# Shaping a minibinder against a TNase-like domain

The surface this binder covers is a patchwork: an exposed loop whose backbone offers hydrogen bonds, the strands and helices beside it, and parts of the chain's N-terminal stretch. It belongs to a TNase-like domain-containing protein from Acidimicrobiia.

Target sequence: MGRTLLVAAISMVAGGTACDGRLLGETTPTTVSAGGAVEANATVDFVIDGDTIDVVIDGREERVRLIGIDTPETKRPDAPIECYGPEATAFMQELLPVGTPVRIERDIVNRDDYGRLLGYVYRAADGIFVNYEMMRQGYAQTLSIGPNDLYAQLFADAAGAAERDDAGLWGRCSG

The binder has 64 residues, arranged in four strands and a helix.

Starting sequence: MIVKVLAIDDEDYARLRMADIDPDEDIEKQIEEFLYELLEQDPGIKEFLAFDENGRELATYEVQ

Modelled complex:
């Protein structure tokens, strides 16, 4: 059950405003890089399509399938290219150029039946949650496969918002 | 201990932020101080999801 936090940013800063003795010595309890960077554990090697990328982890090449999202198919040899599939691939390439440092986090099941690493991908420089972004901008639909469902509700909400905004495939493809 | 926070802004961009807090002090207060600092840096944030280092949800916070 979630909590509701009524965050009044003004009241937290108000004490510093009166004296402007902003507590320079008062460190946050945190270690956060300037600009919102997070610690990378992989580097993008190649974008396969909108929900699959190749990365290098500790000098080893791995194929990563993004958890919770399903982009339109473009590479199946006996099927037509699905609507917005090439667009999803292009958007992933824009988000994650070759060489981009990323952080990959796992859920409960680490690999699928094809040996691909199952992961949540964050861009290291600014923390952008790539799985979420693909959903929110209308490049993917939800694909929740238990037990890897930590963010299933978050992704459902993102897809709903994308649909309401006619974003991406929601505005270009018949549903 | 590491606390992971997913900060979602009013344009629905989600960004991972991480905090190393002292588990021997008031944990909830430290988390809230961190959230206030994030909000100061980005006033457009509307929601935070906080998780422990194992990915288990600790709390959801809505900015009012």
């Amino acid at each position: 059950m979630g909590r509701t936090l009524l965050v009044a940013a003004i009241s937290m800063v108000a004490g510093g405003t009166a004296c402007d003795g902003r507590l320079l010595g008062e460190t946050t309890p945190t270690t956060v890089s300037a600009g919102g960077a997070v610690e990378a554990n992989a580097t993008v090697d190649f974008v396969i399509d909108g929900d699959t990328i190749d990365v290098v982890i500790d000098g080893r090449e791995e194929r990563v399938r993004l958890i919770g999202i399903d982009t339109p198919e473009t590479k199946r040899p006996d099927a037509p290219i699905e609507c917005y599939g090439p667009e999803a691939t292009a958007f992933m390439q824009e988000l994650l150029p070759v060489g981009t440092p990323v952080r990959i986090e796992r859920d409960i099941v680490n690999r699928d039946d094809y040996g691909r690493l199952l992961g949540y991908v964050y861009r290291a420089a600014d923390g952008i949650f790539v799985n979420y972004e693909m959903m929110r901008q209308g490049y993917a639909q939800t694909l929740s496969i238990g037990p890897n469902d930590l963010y299933a509700q978050l992704f459902a909400d993102a897809a709903g918002a994308a649909e309401r905004d006619d974003a991406g495939l929601w505005g270009r493809c018949s549903g | 201990m590491i606390v992971k926070v997913l900060a979602i802004d009013d344009e629905d961009y989600a960004r991972l932020r991480m905090a190393d807090i002292d588990p021997d002090e008031d944990i909830e207060k430290q988390i809230e101080e961190f959230l206030y600092e994030l909000l100061e840096q980005d006033p457009g944030i509307k929601e935070f999801l906080a998780f422990d280092e194992n990915g288990r949800e600790l709390a959801t916070y809505e900015v009012q």

Its second strand lies along the exposed loop, with binder A14 and L16 pairing backbone to backbone with target F129 and G127. All structures and outcomes here are computed predictions, with no binding experiment behind them. Each trial mutates the working design, the best one so far, and is compared with it. Residues belong to the binder unless marked as the target's.

## The second strand and its surroundings

Q: In trial 1, D12 starts in a salt bridge with target R136, while Y36 rests on target V7 and E37 on target T28. Does the D12W, Y36L, E37N variant outperform the starting design at binding?

A: No, it is predicted to underperform. W12 lies against target R136, D157 and A161, L36 moves to target M12, and N37 has no lasting partner. The broad tryptophan ring may not repay the lost charge pair, though the helix mutations could also be responsible.

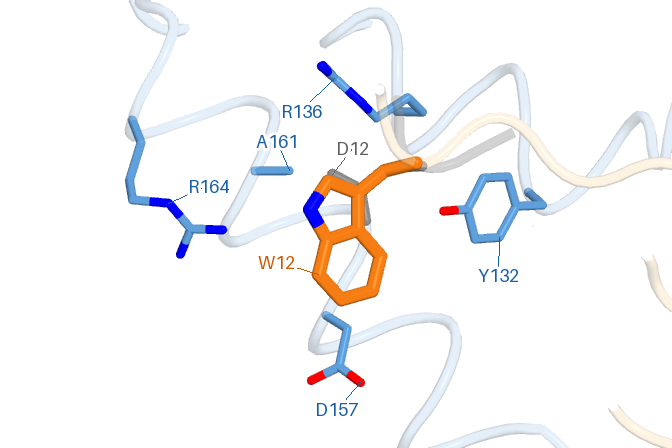
D12W beside target Y132, R136, D157 and A161, with the old side chain gray, the new one orange and target residues blue. Here and below, any dashes link polar atoms that lie close in one sampled model; the text follows the consensus of the predictions, so the two can differ.

Q: R15 lies against target G127 and I128, and E62 against target T4. Would R15A and E62L, in trial 2, likely compromise the binder's hold?

A: Yes, the modelled hold loosens. A15 still touches the same residues, L62 meets target L6, and the binder shifts. Alanine presumably covers less of the loop than arginine's long chain, but its effect cannot be separated from that of E62L.

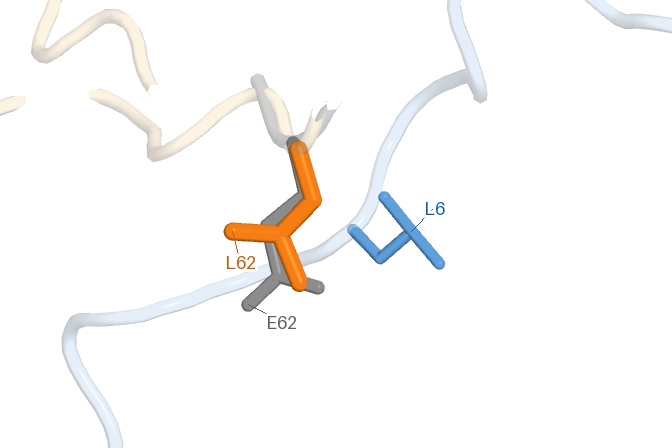
E62L near target L6, with the old binder laid onto the new pose.

Q: Besides their backbone bonds, A14 touches target Y132, and L16 touches target V38 and Y122. How do A14M and L16Y, in trial 3, affect the thermodynamic favourability of binding?

A: It is predicted to go down. Both backbone bonds survive, M14 adds contact with target F129 and L154, and Y16 donates a hydrogen bond to target E105. Those gains do not explain the loss; perhaps larger side chains fit awkwardly where the backbones run so close.

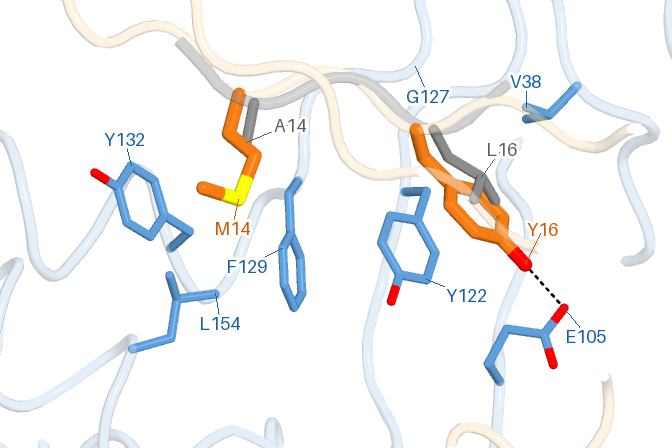
L16Y and A14M among target V38, E105, Y122, F129, Y132 and L154.

Q: L6 sits on target F129, L16 on target V38 and Y122, and Q64 on target L6. At a best estimate, do L6M, L16K and Q64Y, in trial 4, strengthen, weaken or preserve binding?

A: They weaken it greatly, by this estimate, and no reliable bound arrangement emerges. A plausible cause is the cost of putting charged lysine on a hydrophobic patch. The starting sequence remains the working design.

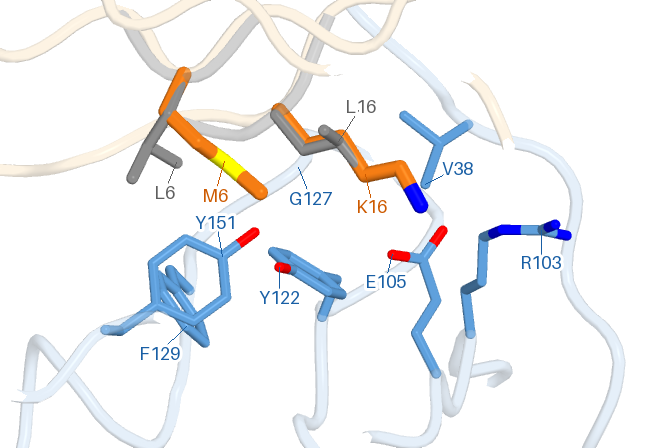
L16K and L6M laid onto the earlier pose, near target V38, Y122 and F129.

## The flanking strands

Q: F51 rests against target Y151, while A50 and R56 have no regular partner on the target. Does trial 5, with A50V, F51R and R56E, outperform the working design?

A: Yes, it is predicted to bind better, and all three mutations carry forward. R51 keeps target Y151 and also reaches target L150, although F34 lets go of target V32. Arginine can lie along an aromatic ring while keeping its charge in water, which may suit this spot. The other mutations could contribute indirectly.

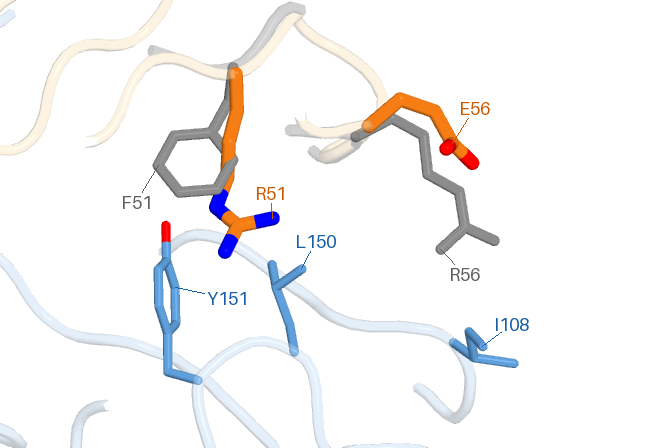
F51R and R56E with target I108, L150 and Y151.

Q: K4 and E28 form salt bridges with target E105 and R3 respectively, M18 touches target R103, and E33 has no stable contact. Would K4Y, M18I, E28Q and E33A, in trial 6, likely compromise the hold?

A: Unlikely; the hold is expected to tighten, and this becomes the working design. Y4 both leans on and hydrogen-bonds to target E105, I18 settles on target V38, and the binder shifts. Both salt bridges are gone, suggesting that snug packing can outweigh these charge pairs, though no single mutation can take the credit.

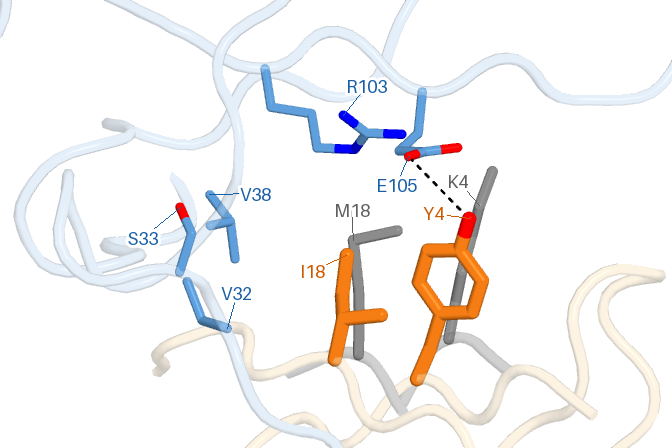
M18I and K4Y near target V38, R103 and E105.

## Along the target's loop and out to the binder's helix

Q: I8 grazes target Y132 and L154, R15 covers target G127 and I128, and E57 stands free of the target. How do I8V, R15M and E57D, in trial 7, affect the favourability of binding?

A: Computed favourability falls sharply. The binder docks differently, with V8 and M15 out of regular contact and D57 close to the like charge of target D20. Losing the arginine may help dislodge the strand from the loop.

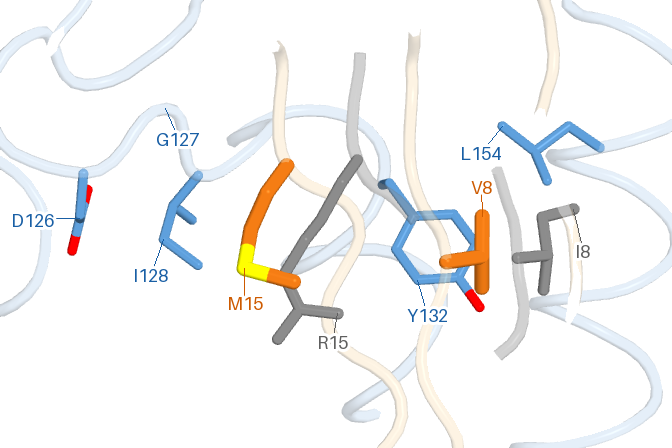
R15M and I8V with target G127, I128, Y132 and L154.

Q: L16 spans target V38 and Y122, and E57 still has no partner. Do L16M and E57Y, in trial 8, strengthen, weaken or preserve binding?

A: They weaken predicted binding greatly. In a shifted pose, M16 retains target Y122 and the backbone bond but loses target V38, while Y57 finds nothing to hold. Tyrosine, lysine and methionine at position 16 have all accompanied losses, so leucine's branched shape probably matters along with its hydrophobicity.

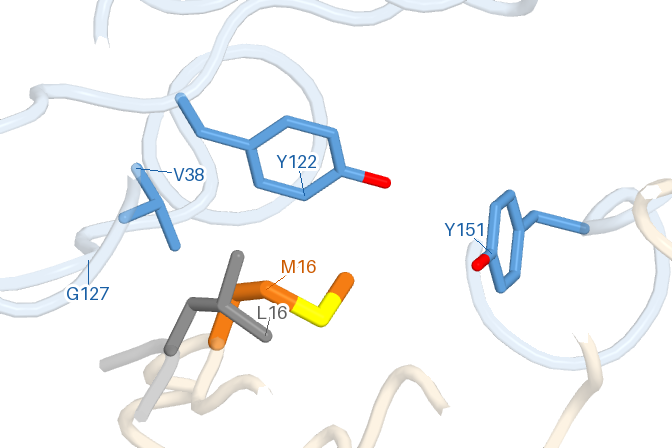
L16M among target V38, Y122, G127 and Y151.

Q: Neither E37 nor L58 steadily touches the target in the working design. Does trial 9, with E37D and L58R, outperform it?

A: No, it is predicted to underperform. D37 only brushes target V32, and R58 stays unengaged. The binder shifts, gaining contact with target G36 and V32 but parting L49 from target L154. These mixed changes give no clear explanation.

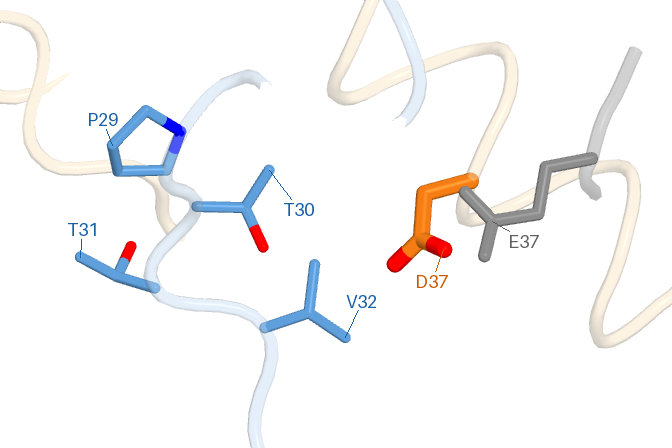
E37D beside target P29, T30, T31 and V32.

Q: R15 lies on target G127 and I128, whereas A19, Q30 and E37 now lack lasting contacts. Would R15L, A19L, Q30W and E37M, in trial 10, likely compromise the hold?

A: Yes, severely, according to the prediction, which cannot place the binder with confidence. R15L is a natural suspect because it alters an existing contact, but so much added hydrophobic surface could also disturb the binder.

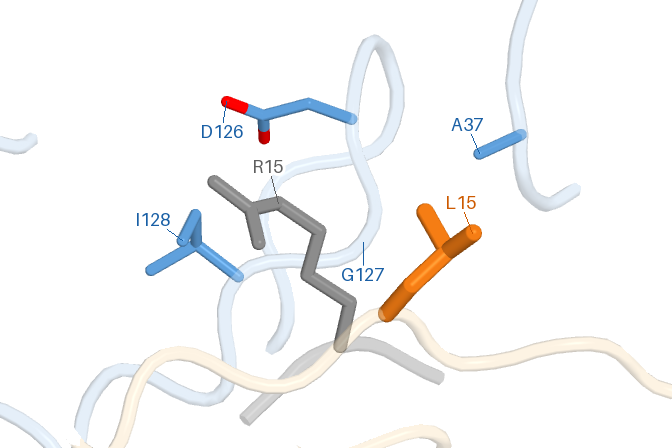
R15L laid onto the earlier pose, beside target A37, D126, G127 and I128.

Q: Y4 hydrogen-bonds to target E105, R17 touches target A37 and bonds to the backbone of target D126, and T60 skims target A8. What do Y4M, R17F and T60I, in trial 11, do to the favourability of binding?

A: It drops steeply in the model. The pose shifts, with M4 against target E105, F17 on target G36, and I60 just reaching target R3 and T4. Neither methionine nor phenylalanine has a side-chain donor, and the two missing hydrogen bonds probably contribute.

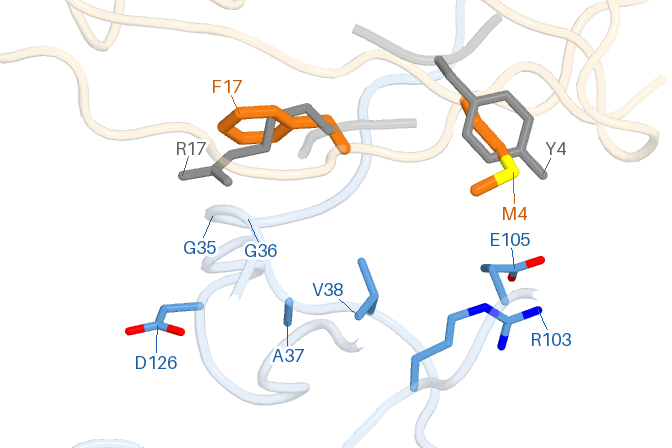
R17F and Y4M near target G36, A37, E105 and D126.

Q: R15 covers target G127 and I128, V63 lightly meets target M12, and Q30 and E37 are unengaged. Do R15K, Q30R, E37G and V63L, in trial 12, strengthen, weaken or preserve binding?

A: They weaken it greatly, by this estimate, leaving no trustworthy pose. Lysine keeps the positive charge, so charge alone may not suffice at position 15. However, glycine at 37 could equally destabilize the helix.

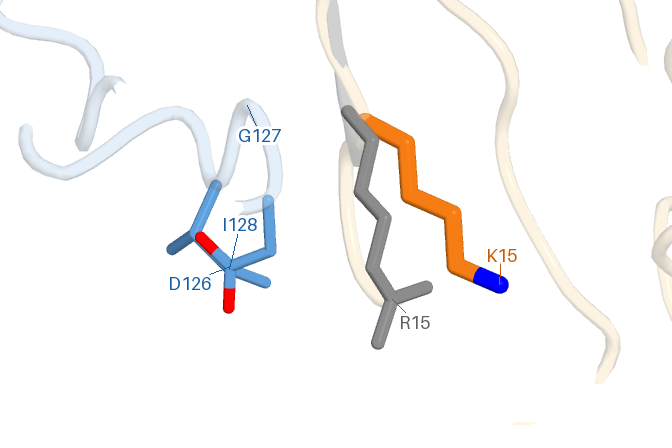
R15K laid onto the earlier pose, next to target D126, G127 and I128.

## The rim of the interface

Q: P23, A33 and E57 all lack steady partners on the target. Does trial 13, with P23E, A33E and E57Q, outperform the working design?

A: No, they are predicted to perform alike, and the mutations are not kept. The binder shifts, Q57 grazes target S11, and L58 forms a backbone bond with that serine. T60 and Y61 meet target A8 and L5. Extra contact with this N-terminal stretch seems to bring little.

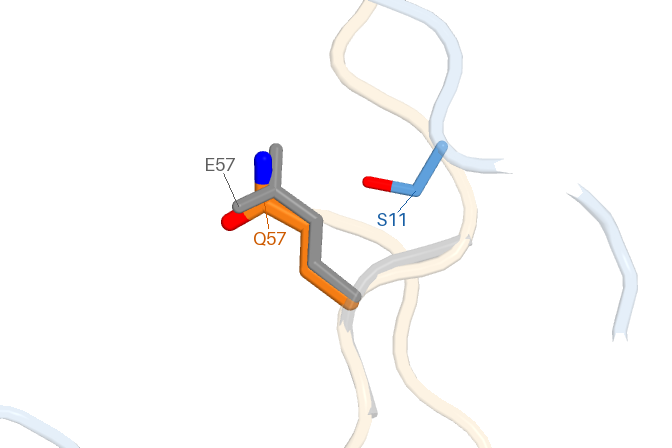
E57Q near target S11, with the old binder laid onto the new pose.

Q: Y13 lies against target I128 and E133, while A59 has no regular contact. Would Y13V and A59G, in trial 14, likely compromise the hold?

A: Unlikely; the modelled hold tightens, and both mutations join the working design. V13 keeps only target I128, and G59 brushes target G2. As the binder shifts, R17 regains a hydrogen bond to the backbone of target G36, and F34 returns to target V32. Compact, strand-favouring valine may let the strand seat better, though glycine may share the credit.

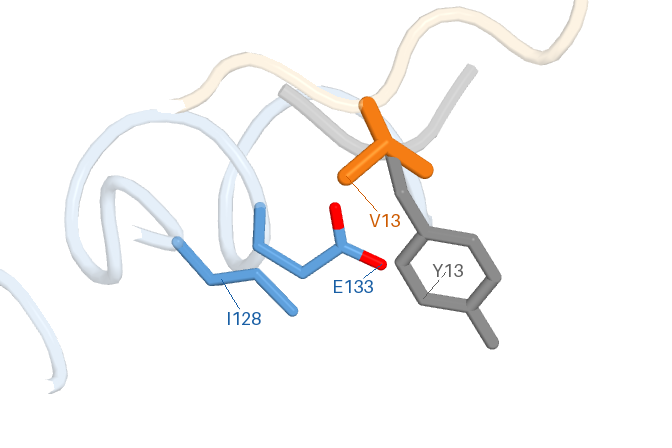
Y13V beside target I128 and E133.

## The first and second strands

Q: V13 touches target I128, R17 bonds to the backbone of target G36 and D126, and Q30 and E57 stand free. How do V13Y, R17Y, Q30L and E57D, in trial 15, affect the favourability of binding?

A: It is predicted to fall a long way. Y13 recovers target E133, but in the shifted pose Y17 merely rests on target G36, with neither hydrogen bond. As with phenylalanine, a ring appears a poor substitute for arginine's several donors.

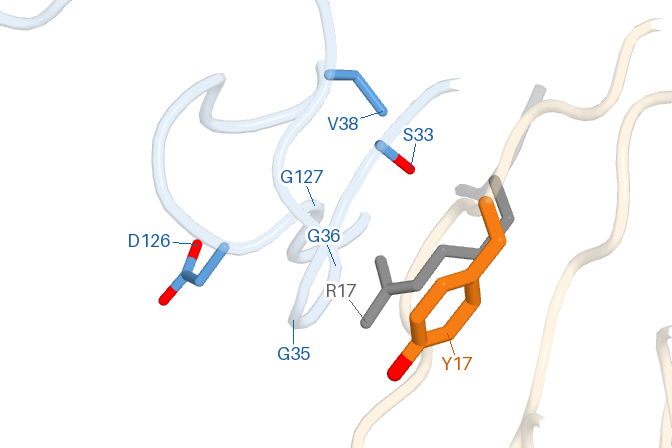
R17Y among target G35, G36, V38 and D126.

Q: A14 nestles against target F129 and Y132, G59 skims target G2, and Q28 and E57 have no partners. Do A14Y, Q28D, E57L and G59K, in trial 16, strengthen, weaken or preserve binding?

A: They weaken computed binding greatly. Y14 keeps the backbone bond and reaches target L154, and K59 meets target M12, so the contacts alone do not explain it. Methionine at 14 also reaches target L154 in a losing variant, hinting that bulk is unwelcome here.

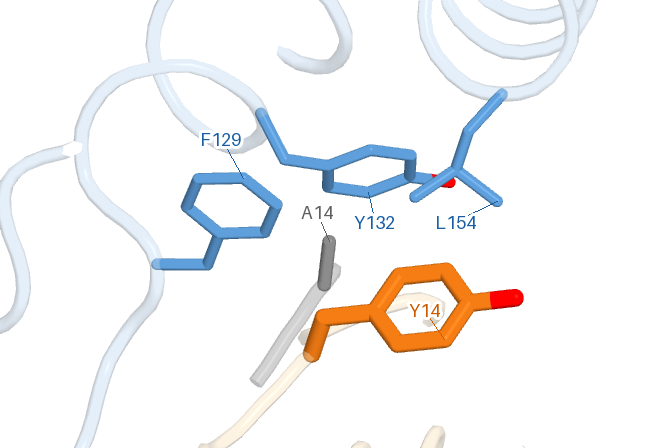
A14Y with target F129, Y132 and L154.

Q: L6 rests on target F129, I18 on target V38 and R103, and Q41 makes no lasting contact. Does trial 17, with L6V, I18E and Q41N, outperform the working design?

A: No, it is predicted to underperform badly, and its placement becomes uncertain. Glutamate probably suits target V38 poorly. Both valine and methionine at position 6 occur in variants without a reliable pose, but each comes with a new charge in the second strand, which obscures the cause.

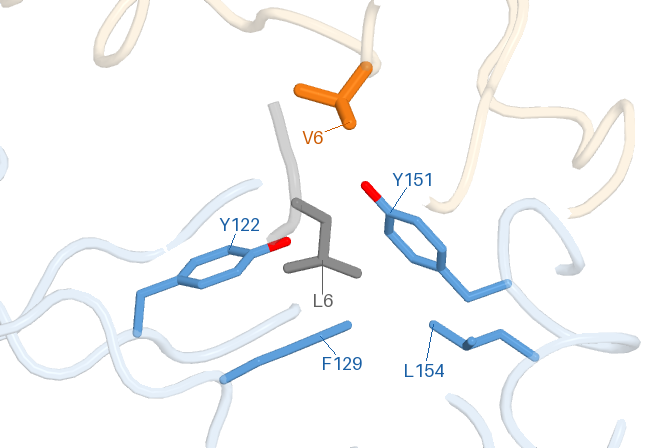
L6V laid onto the earlier pose, near target Y122, F129, Y151 and L154.

Q: Y4 bonds to target E105, R15 covers target G127 and I128, and L39 is unengaged. Would Y4N, R15H and L39F, in trial 18, likely compromise the hold?

A: Yes, the hold is expected to weaken, so the working design stands. N4 loses target E105, probably for lack of reach, and F39 gains no partner. H15 keeps target I128 and bonds to the backbone of target D126, but no longer covers target G127.

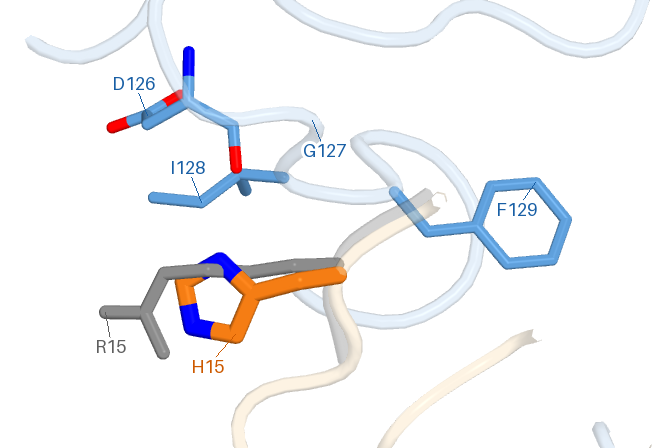
R15H beside target D126, G127, I128 and F129.

## The whole interface

The best design is that of trial 14, carrying K4Y, Y13V, M18I, E28Q, E33A, A50V, F51R, R56E and A59G. It is predicted to bind far better than the start, with a confidently modelled interface.

Final sequence: MIVYVLAIDDEDVARLRIADIDPDEDIQKQIEAFLYELLEQDPGIKEFLVRDENGEELGTYEVQ

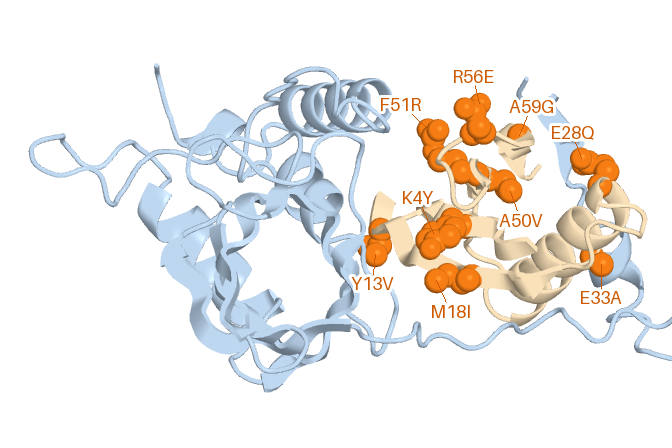
The final complex, with the target pale blue, the binder pale orange and side chains that differ from the start as orange spheres.

What does this target want? Since mutations always come in groups, each preference is an inference. The predictions favour a strand whose positions 14 and 16 pair with the backbone of target F129 and G127. Along it they favour compact valine at 13, small alanine at 14, arginine at 15 over the loop, leucine at 16 on target V38 and Y122, arginine at 17 donating to the backbone of target G36 and D126, and a branched hydrophobic residue at 18.

Around that strand, the favoured design places tyrosine at 4 against target E105, leucine at 6 on target F129, an acid at 12 opposite target R136, and arginine at 51 along target L150 and Y151. The predictions argue against bulk at 14, charge at 16 or 18, aromatic rings at 17 and replacing R15, and they give little reason to pursue extra contacts with the target's N-terminal stretch.